# Designing a minibinder against a Thermococcaceae metallophosphoesterase

A tryptophan in a loop near the target's C terminus is the landmark of this site, offering a broad aromatic surface close to a strand with a free edge and a helix rich in arginine. The target is a predicted metallophosphoesterase of the calcineurin superfamily from Thermococcaceae, possibly a single domain of the protein, and the binder is a 64-residue miniprotein.

Target sequence: MPAMLEFLRRKRLRRENEDEKALLHISDTPERAYPRIAQLIDELHPEYIVHTGDLVDNIKLERRPDLKPLYVGGVRKLARILKGSGAELYVVPGNEDDLEILKEYFEGSVVEPGTVVEIEGVKFALGHKPEEVARLDADFRLYGHNFEVIPGGLNGLRSINIVFLPSRRVVKIGYPPGTDTHRGYKLWRGL

Starting binder: QSSDNPEYEIIDIELGVIINITDGGRRAEVIAPQSITDEQAVEIVFWYAPQFEGKIKEIEIVRR

Predicted complex (target, then binder):
């Protein structure tokens, strides 16, 4: 990455002051995305991490339940990354997740879709599907699952999202190449 | 600076694209390499910030 772009990127990740907190939002994550997530966590040191479901998105458990051992391997990898960060975790199960496995690895960090939490005085509605959060009273609606757009929404399928608090400044970071293949979309990344 | 008008900032590492959404969602500034066409830059903006489609009045593309 050219030096000017790296400088601008680092500037976007800086906190405005020592009291500012960072919330990292991810969703529909294939294992290919895990190294970038780990690197970003090490760079940002977020106080909060929200995963809005489908933790091992390269494994489609609904159609291939026989792949559950591979899914468990992916959950273990991601849990090591997220729990190793020291951040307060919120994990929403998605349609491709196994709830019992998520509870095993994330325990009390697993929250039901449609939960509203207050973080640093800001309300976040947490869901996997957009309809699970679209009508909730919140400052941000965090979700994934598809390309749908909702008011006050941040879609973790389209990008990694960072919310700085209390400023509410948002930084969006692209997922790595090959993520599109697992998600079945290539419209603009087929450059 | 003001929390009343938070800035949307976007980074696509592989494409080398940086985007700022400003003016309440009415303007986008795109820093892009020569390899990114104007049409591609617009598509990238709306991939990351689809809620501003229909609200954006100006997209300024700066090549590097």
């Amino acid at each position: 990455m050219p030096a000017m772009l790296e400088f601008l990127r680092r500037k976007r990740l800086r906190r405005e002051n020592e009291d500012e907190k960072a919330l990292l939002h991810i969703s529909d994550t294939p294992e290919r995305a895990y190294p970038r997530i780990a690197q970003l966590i090490d760079e940002l040191h977020p106080e909060y991490i929200v995963h809005t479901g489908d933790l091992v998105d390269n494994i489609k458990l609904e159609r291939r339940p026989d792949l559950k051992p591979l899914y468990v391997g992916g959950v273990r990898k991601l849990a090591r990354i997220l729990k190793g960060s020291g951040a307060e975790l919120y994990v929403v199960p998605g349609n491709e997740d196994d709830l019992e496995i998520l509870k095993e690895y994330f325990e009390g960090s697993v929250v039901e879709p449609g939960t509203v939490v207050e973080i640093e005085g800001v309300k976040f509605a947490l869901g996997h599907k957009p309809e699970e959060v679209a009508r909730l009273d919140a400052d941000f609606r965090l979700y994934g699952h598809n390309f749908e757009v909702i008011p006050g929404g941040l879609n973790g399928l389209r990008s990694i999202n960072i919310v700085f608090l209390p400023s509410r400044r948002v930084v969006k970071i692209g997922y790595p190449p090959g993520t599109d293949t697992h998600r079945g979309y290539k419209l603009w990344r087929g450059l | 600076q003001s929390s009343d008008n938070p800035e949307y900032e976007i980074i696509d590492i592989e494409l080398g694209v940086i985007i700022n959404i400003t003016d309440g969602g009415r303007r986008a500034e795109v820093i892009a390499p020569q390899s990114i066409t104007d049409e591609q830059a617009v598509e990238i903006v709306f991939w990351y910030a689809p809620q501003f489609e229909g609200k954006i009045k100006e997209i300024e593309i700066v090549r590097r």

Every structure and every effect on binding described here is computed, a plausible estimate from a structure prediction model that no experiment has measured.

In the starting model, the binder's first strand runs along the target's Val170 to Gly174, joined to it by backbone hydrogen bonds. The binder's first helix faces target Trp188 and Arg158, and its second strand meets the target's N-terminal helix. Each variant is made from the best design so far and compared with it. Mutations always refer to the binder.

1. Q40R makes the modelled interface deteriorate. Gln40, in the binder's first helix, has no stable partner, whereas the longer arginine reaches target Leu191. The backbone of binder Tyr48 also gains a hydrogen bond to target Lys172. These added contacts do not explain the decline, but they show that touching more of the target need not improve a prediction. Gln40 stays.

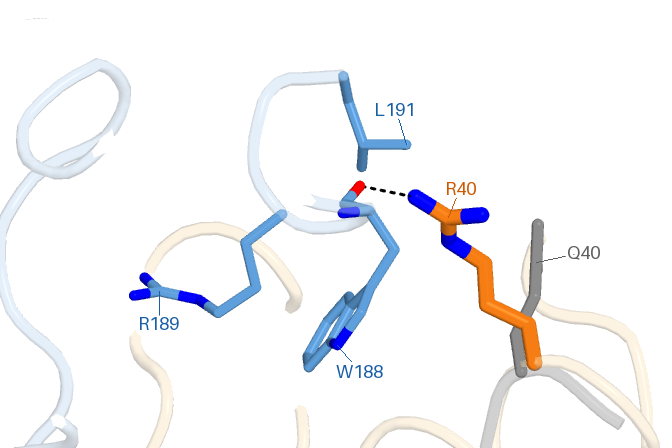
Q40R beside target Trp188, Arg189 and Leu191, with the old side chain in gray, the new one in orange and the target's residues in blue. These views use one predicted model apiece and draw its polar contacts as dashes; the discussion ignores those that don't recur across predictions.

2. With I10V and P50N together, the modelled interface deteriorates sharply, and the binder can no longer be placed reliably. Ile10, in the first strand, had rested against target Lys172, while Pro50, in the second helix, had lain against target Val149 and Arg158. Valine trims the first nonpolar surface, and asparagine replaces a rigid ring with a polar amide. Either could be responsible, and neither is kept.

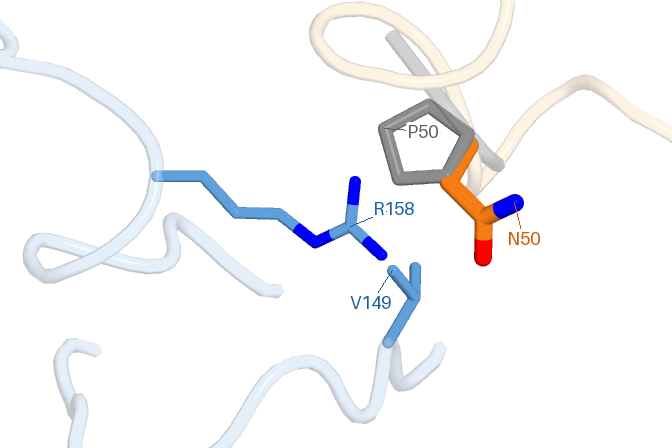
P50N with target Val149 and Arg158.

3. I11L brings a large deterioration of the modelled interface, leaving no trustworthy arrangement of the complex. Binder Ile11 has a double role: its side chain lies along target Arg9 and Arg12, and its backbone pairs with target Lys172 and Gly174. Leucine has the same atoms but branches farther from the backbone. Isoleucine's beta branch favors an extended strand, so the swap may disturb both the fit and the pairing. Ile11 is retained.

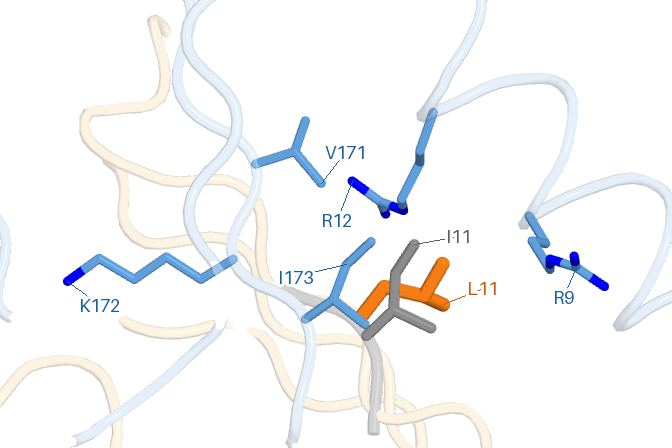
I11L among target Arg9, Arg12, Val171, Lys172 and Ile173.

4. Combining E7D and Q40V causes the modelled interface to deteriorate severely. Glu7, in the loop before the binder's first strand, only grazes target Val170, and Gln40 has no lasting contact, yet the variant cannot be positioned with confidence. The old contacts offer little explanation. Valine is a poor helix former, which might matter at position 40, but its effect cannot be separated from that of the shorter acid. Both mutations are dropped.

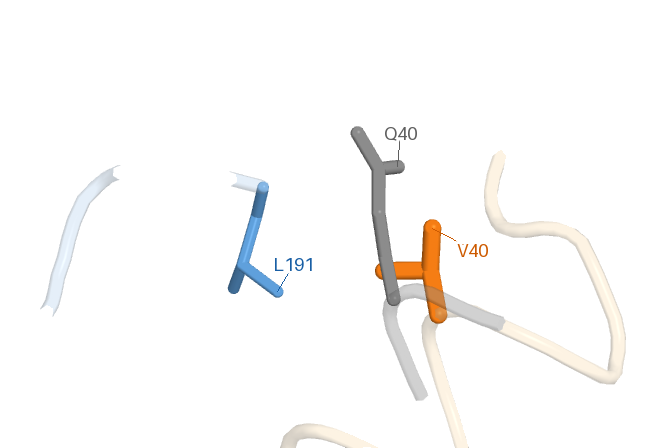
Q40V near target Leu191.

5. After R64D, the modelled interface deteriorates. The binder's terminal arginine lies against target Met4, and the short aspartate finds no regular partner. Arginine's hydrocarbon stem can cover a nonpolar neighbor, so losing that cover is a possible cause, as is the reversal of charge. The bond from binder Tyr48 to target Lys172 appears again without rescuing the variant, and Arg64 remains.

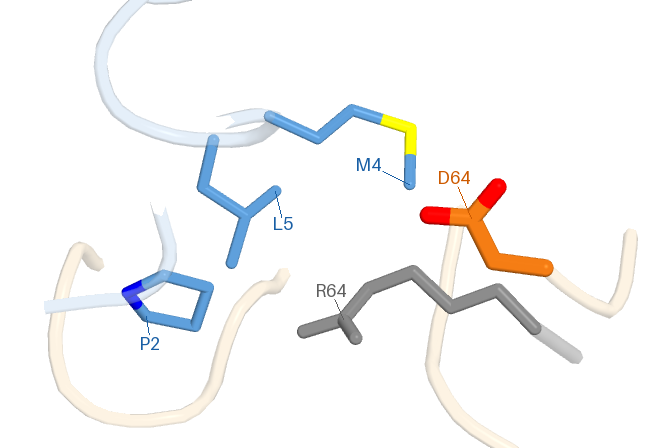
R64D beside target Pro2, Met4 and Leu5.

6. E9L and Q51W are made together, and the modelled interface deteriorates greatly. Binder Glu9, in the first strand, forms salt bridges with target Arg12 and Arg169. Leucine gives these up, but touches Arg12 and Val171 and preserves the backbone pairing with Val170 and Lys172. In the binder's second helix, Gln51 only brushes target Val149, whereas tryptophan spreads over Val149, Ile150 and Pro151. The Tyr48 bond is also present. The extra nonpolar contact brings no net benefit, though the cost cannot be assigned to either mutation. Neither goes forward.

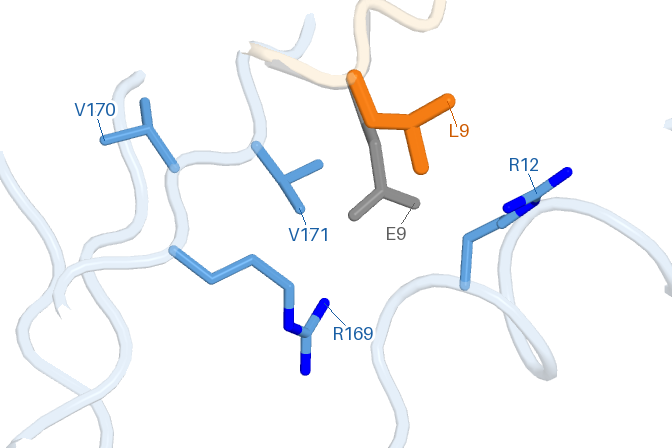
E9L with target Arg12, Arg169, Val170 and Val171.

7. The modelled interface deteriorates heavily with D12S, to the point that the binding geometry is uncertain. Asp12, at the end of the binder's first strand, forms a salt bridge with target Arg189. Serine can accept a hydrogen bond but carries no charge. The acid may therefore help orient the binder on this arginine-rich surface, or it may support the shape of the following loop. Asp12 is left in place.

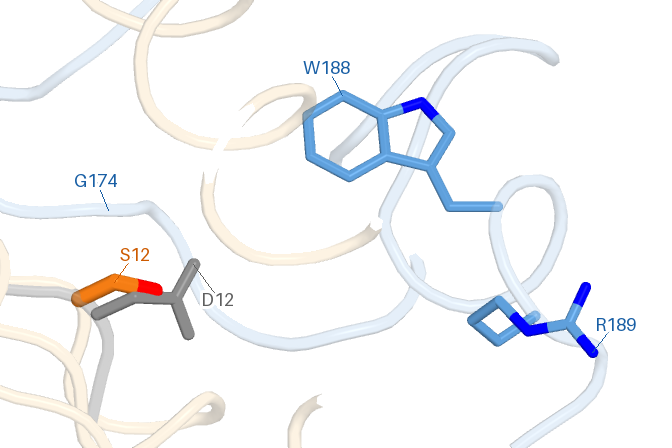
D12S near target Gly174, Trp188 and Arg189.

8. Y8I improves the modelled interface. At the start of the binder's first strand, isoleucine lies against target Val170 and Lys172, just as tyrosine does. Since the partners are unchanged, the gain may come from a compact, strand-favoring side chain that fits better between the valine and the lysine's stem. The Tyr48 backbone bond to Lys172 forms too, but it also appears in poorer variants and is unlikely to be the whole reason. This becomes the best design so far.

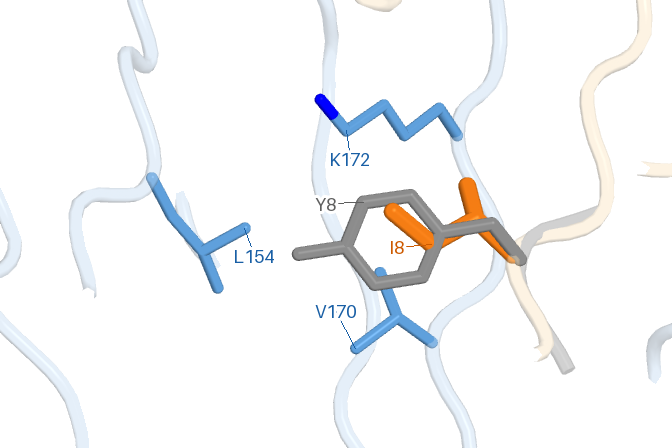
Y8I with target Leu154, Val170 and Lys172.

9. With Q51V, the modelled interface deteriorates. Binder Gln51 skims target Val149 and Lys172, while valine settles against Val149 alone. Like the earlier tryptophan, it adds nonpolar contact in a variant that fares worse. This position at the rim may simply suit a flexible polar residue, although the contacts do not establish why. Gln51 is kept.

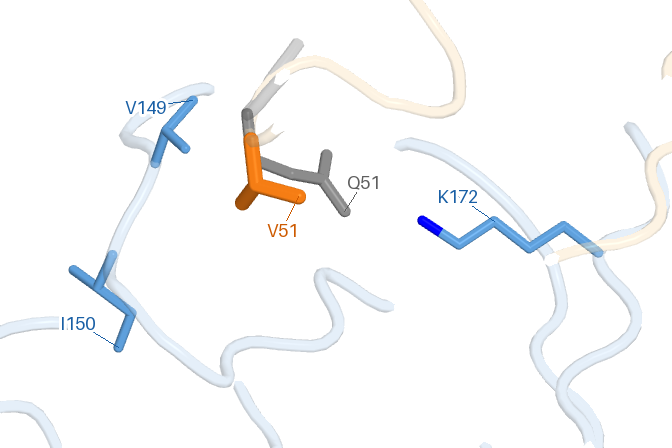
Q51V beside target Val149, Ile150 and Lys172.

10. The modelled interface improves with E14D. In the loop after the binder's first strand, both acids form a salt bridge with target Arg36 and lie against Pro177. Aspartate is one methylene shorter, so it may hold the same charge pair with less freedom of movement, or suit the loop's backbone better. The contacts alone cannot distinguish these ideas. The best design so far now carries Y8I and E14D.

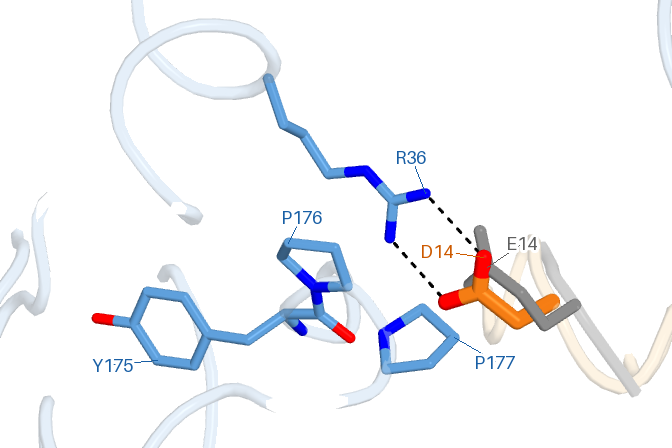
E14D with target Arg36, Tyr175, Pro176 and Pro177.

11. Pairing I11P with E39R makes the modelled interface deteriorate drastically, and no dependable complex emerges. Binder Ile11 had contacted target Arg9, Arg12 and Ile173 while bonding through its backbone to Lys172 and Gly174. Proline lacks the amide hydrogen that strand pairing uses. Glu39, in the binder's first helix, has no persistent target contact. Proline is the likelier culprit, given that even leucine fares badly here, but the charge reversal is not tested alone. Both are discarded.

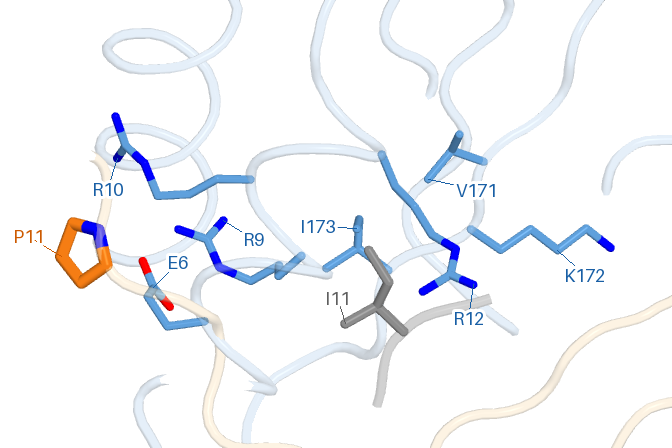
I11P, overlaid on the earlier design's pose, with target Arg9, Arg12, Lys172 and Ile173 among its neighbors.

12. When D14E accompanies I44Y, the modelled interface deteriorates by a wide margin and the binder's placement becomes unreliable. D14E restores the glutamate that reached target Arg36 and Pro177 in variant 8, so I44Y is the only difference from that well-placed design and probably causes most of the damage. Ile44, in the binder's first helix, touches target Trp188 in the starting model but has no steady partner in the best design so far. A tyrosine ring may crowd this region or upset the binder's own packing. Asp14 and Ile44 stay.

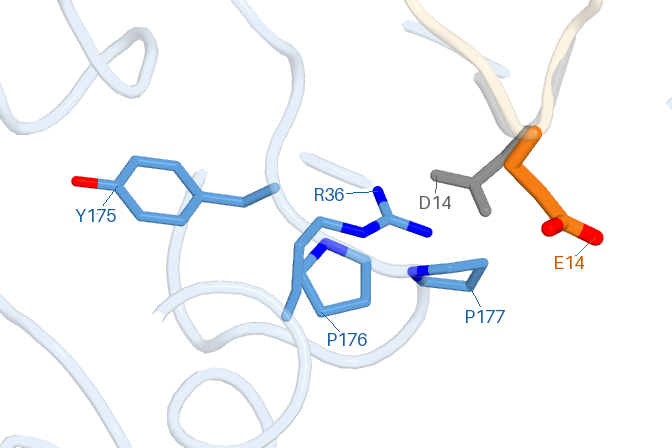
D14E, superimposed on the earlier design's pose, beside target Arg36, Tyr175, Pro176 and Pro177.

13. I18V leaves the modelled interface essentially unchanged. Ile18, in the binder's second strand, meets Leu5 and Leu8 of the target's N-terminal helix. Valine loses Leu5 but keeps Leu8, which suggests that a smaller nonpolar side chain is enough. With no clear gain, the design retains Ile18.

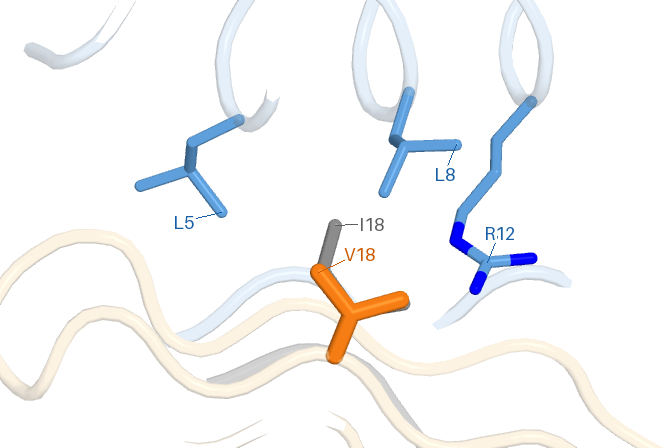
I18V facing target Leu5, Leu8 and Arg12.

14. Q40Y produces a steep deterioration of the modelled interface, with no convincing docked position. At this stage binder Gln40 makes only glancing contact with target Gly190, so there is little to lose. The trouble may lie in what is added, a rigid ring that could be hard to accommodate beside the target's C-terminal loop. The mutation is set aside.

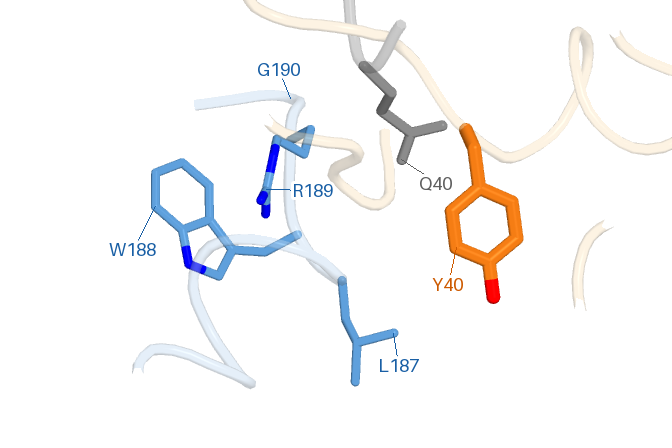
Q40Y, laid onto the earlier design's pose, near target Leu187, Trp188, Arg189 and Gly190.

15. Under I18T, the modelled interface deteriorates. The binder's threonine loses both target Leu5 and Leu8 and touches Arg12 instead. Threonine is close to the tolerated valine in size and shape, with a hydroxyl replacing a methyl group. The comparison suggests that this leucine patch needs a nonpolar partner more than a large one. Ile18 again remains.

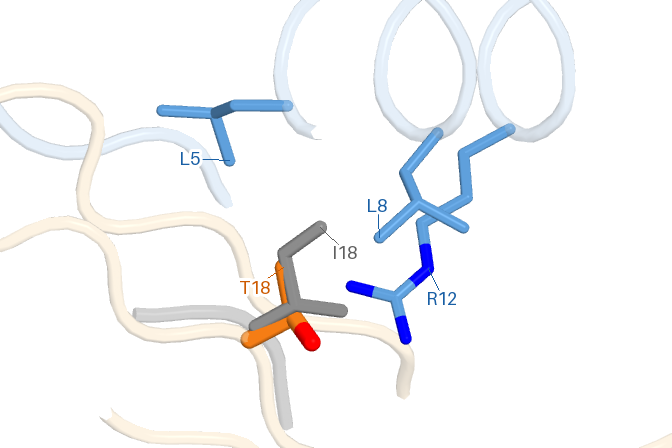
I18T with target Leu5, Leu8 and Arg12.

16. Q40R, now on the design carrying Y8I and E14D, leaves the modelled interface about level. Where binder Gln40 just grazes target Gly190, arginine lies against Trp188 and forms a hydrogen bond to its backbone. In variant 1 the same mutation reaches Leu191 and is unfavorable, so its effect seems to depend on the rest of the binder. Its flexibility may let it fit where tyrosine does not, but it offers no advantage and is not adopted.

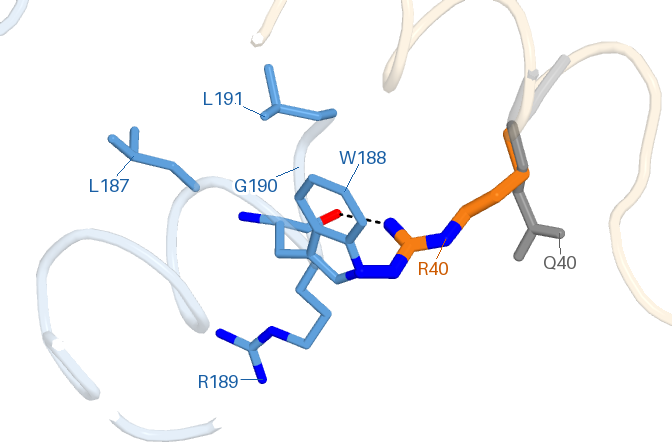
Q40R beside the target's loop from Leu187 to Leu191, including Trp188.

17. Together, E9Y and F46H improve the modelled interface. Binder Tyr9 keeps the contact with target Arg12 and the backbone bonds to Val170 and Lys172, while giving up glutamate's contact with Val171 and its salt bridges to Arg12 and Arg169. An aromatic ring can lie favorably against arginine, which may compensate. In the binder's first helix, His46 touches target Arg158 as lightly as Phe46 does. Elsewhere, binder Leu15 gains contact with target Trp188, while binder Ile11 and Asn20 lose theirs with Arg12. Neither mutation can take the credit alone, but the salt bridges at position 9 appear dispensable in this setting. Both mutations are kept.

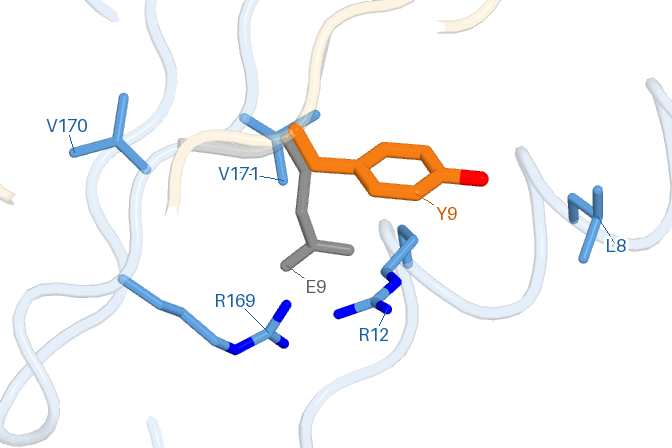
E9Y among target Leu8, Arg12, Arg169, Val170 and Val171.

Variant 17 is the best design overall, carrying Y8I, E9Y, E14D and F46H. Its interface is confidently predicted, and in the model it is far better than that of the starting binder.

Final binder: QSSDNPEIYIIDIDLGVIINITDGGRRAEVIAPQSITDEQAVEIVHWYAPQFEGKIKEIEIVRR

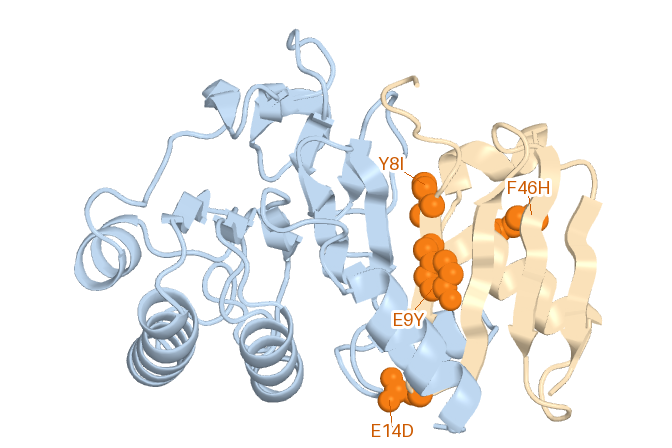
The whole final complex, with the target in pale blue, the binder in pale orange and the side chains that differ from the start as orange spheres.

For this target, the predictions favor a binder strand that pairs with the backbone at Val170, Lys172 and Gly174. Isoleucines suit binder positions 8, 10 and 11, and tyrosine at 9, tested only alongside His46, fits against target Arg12. Aspartate is preferred at binder position 14, opposite target Arg36. Binder Asp12 and Arg64 are worth keeping, although neither has a steady contact in the final model. Position 18 needs a nonpolar side chain, isoleucine or valine, against the target's leucine patch.

Around this strand, binder Leu15, Gln40 and Ile44 meet target Trp188. Binder Trp47 lies against target Phe147, Arg158 and Tyr185, Tyr48 against Ser159 and Gly174, and Pro50 against Val149 and Arg158. Binder Ile13 touches target Met1, Arg9 and Arg36. Most of these positions are never varied alone, so their ideal side chains remain open. The predictions argue against replacing Ile11, removing the acid at 12, putting a polar residue at 18, placing tyrosine at 40 or 44, and making position 51 nonpolar merely to add contact.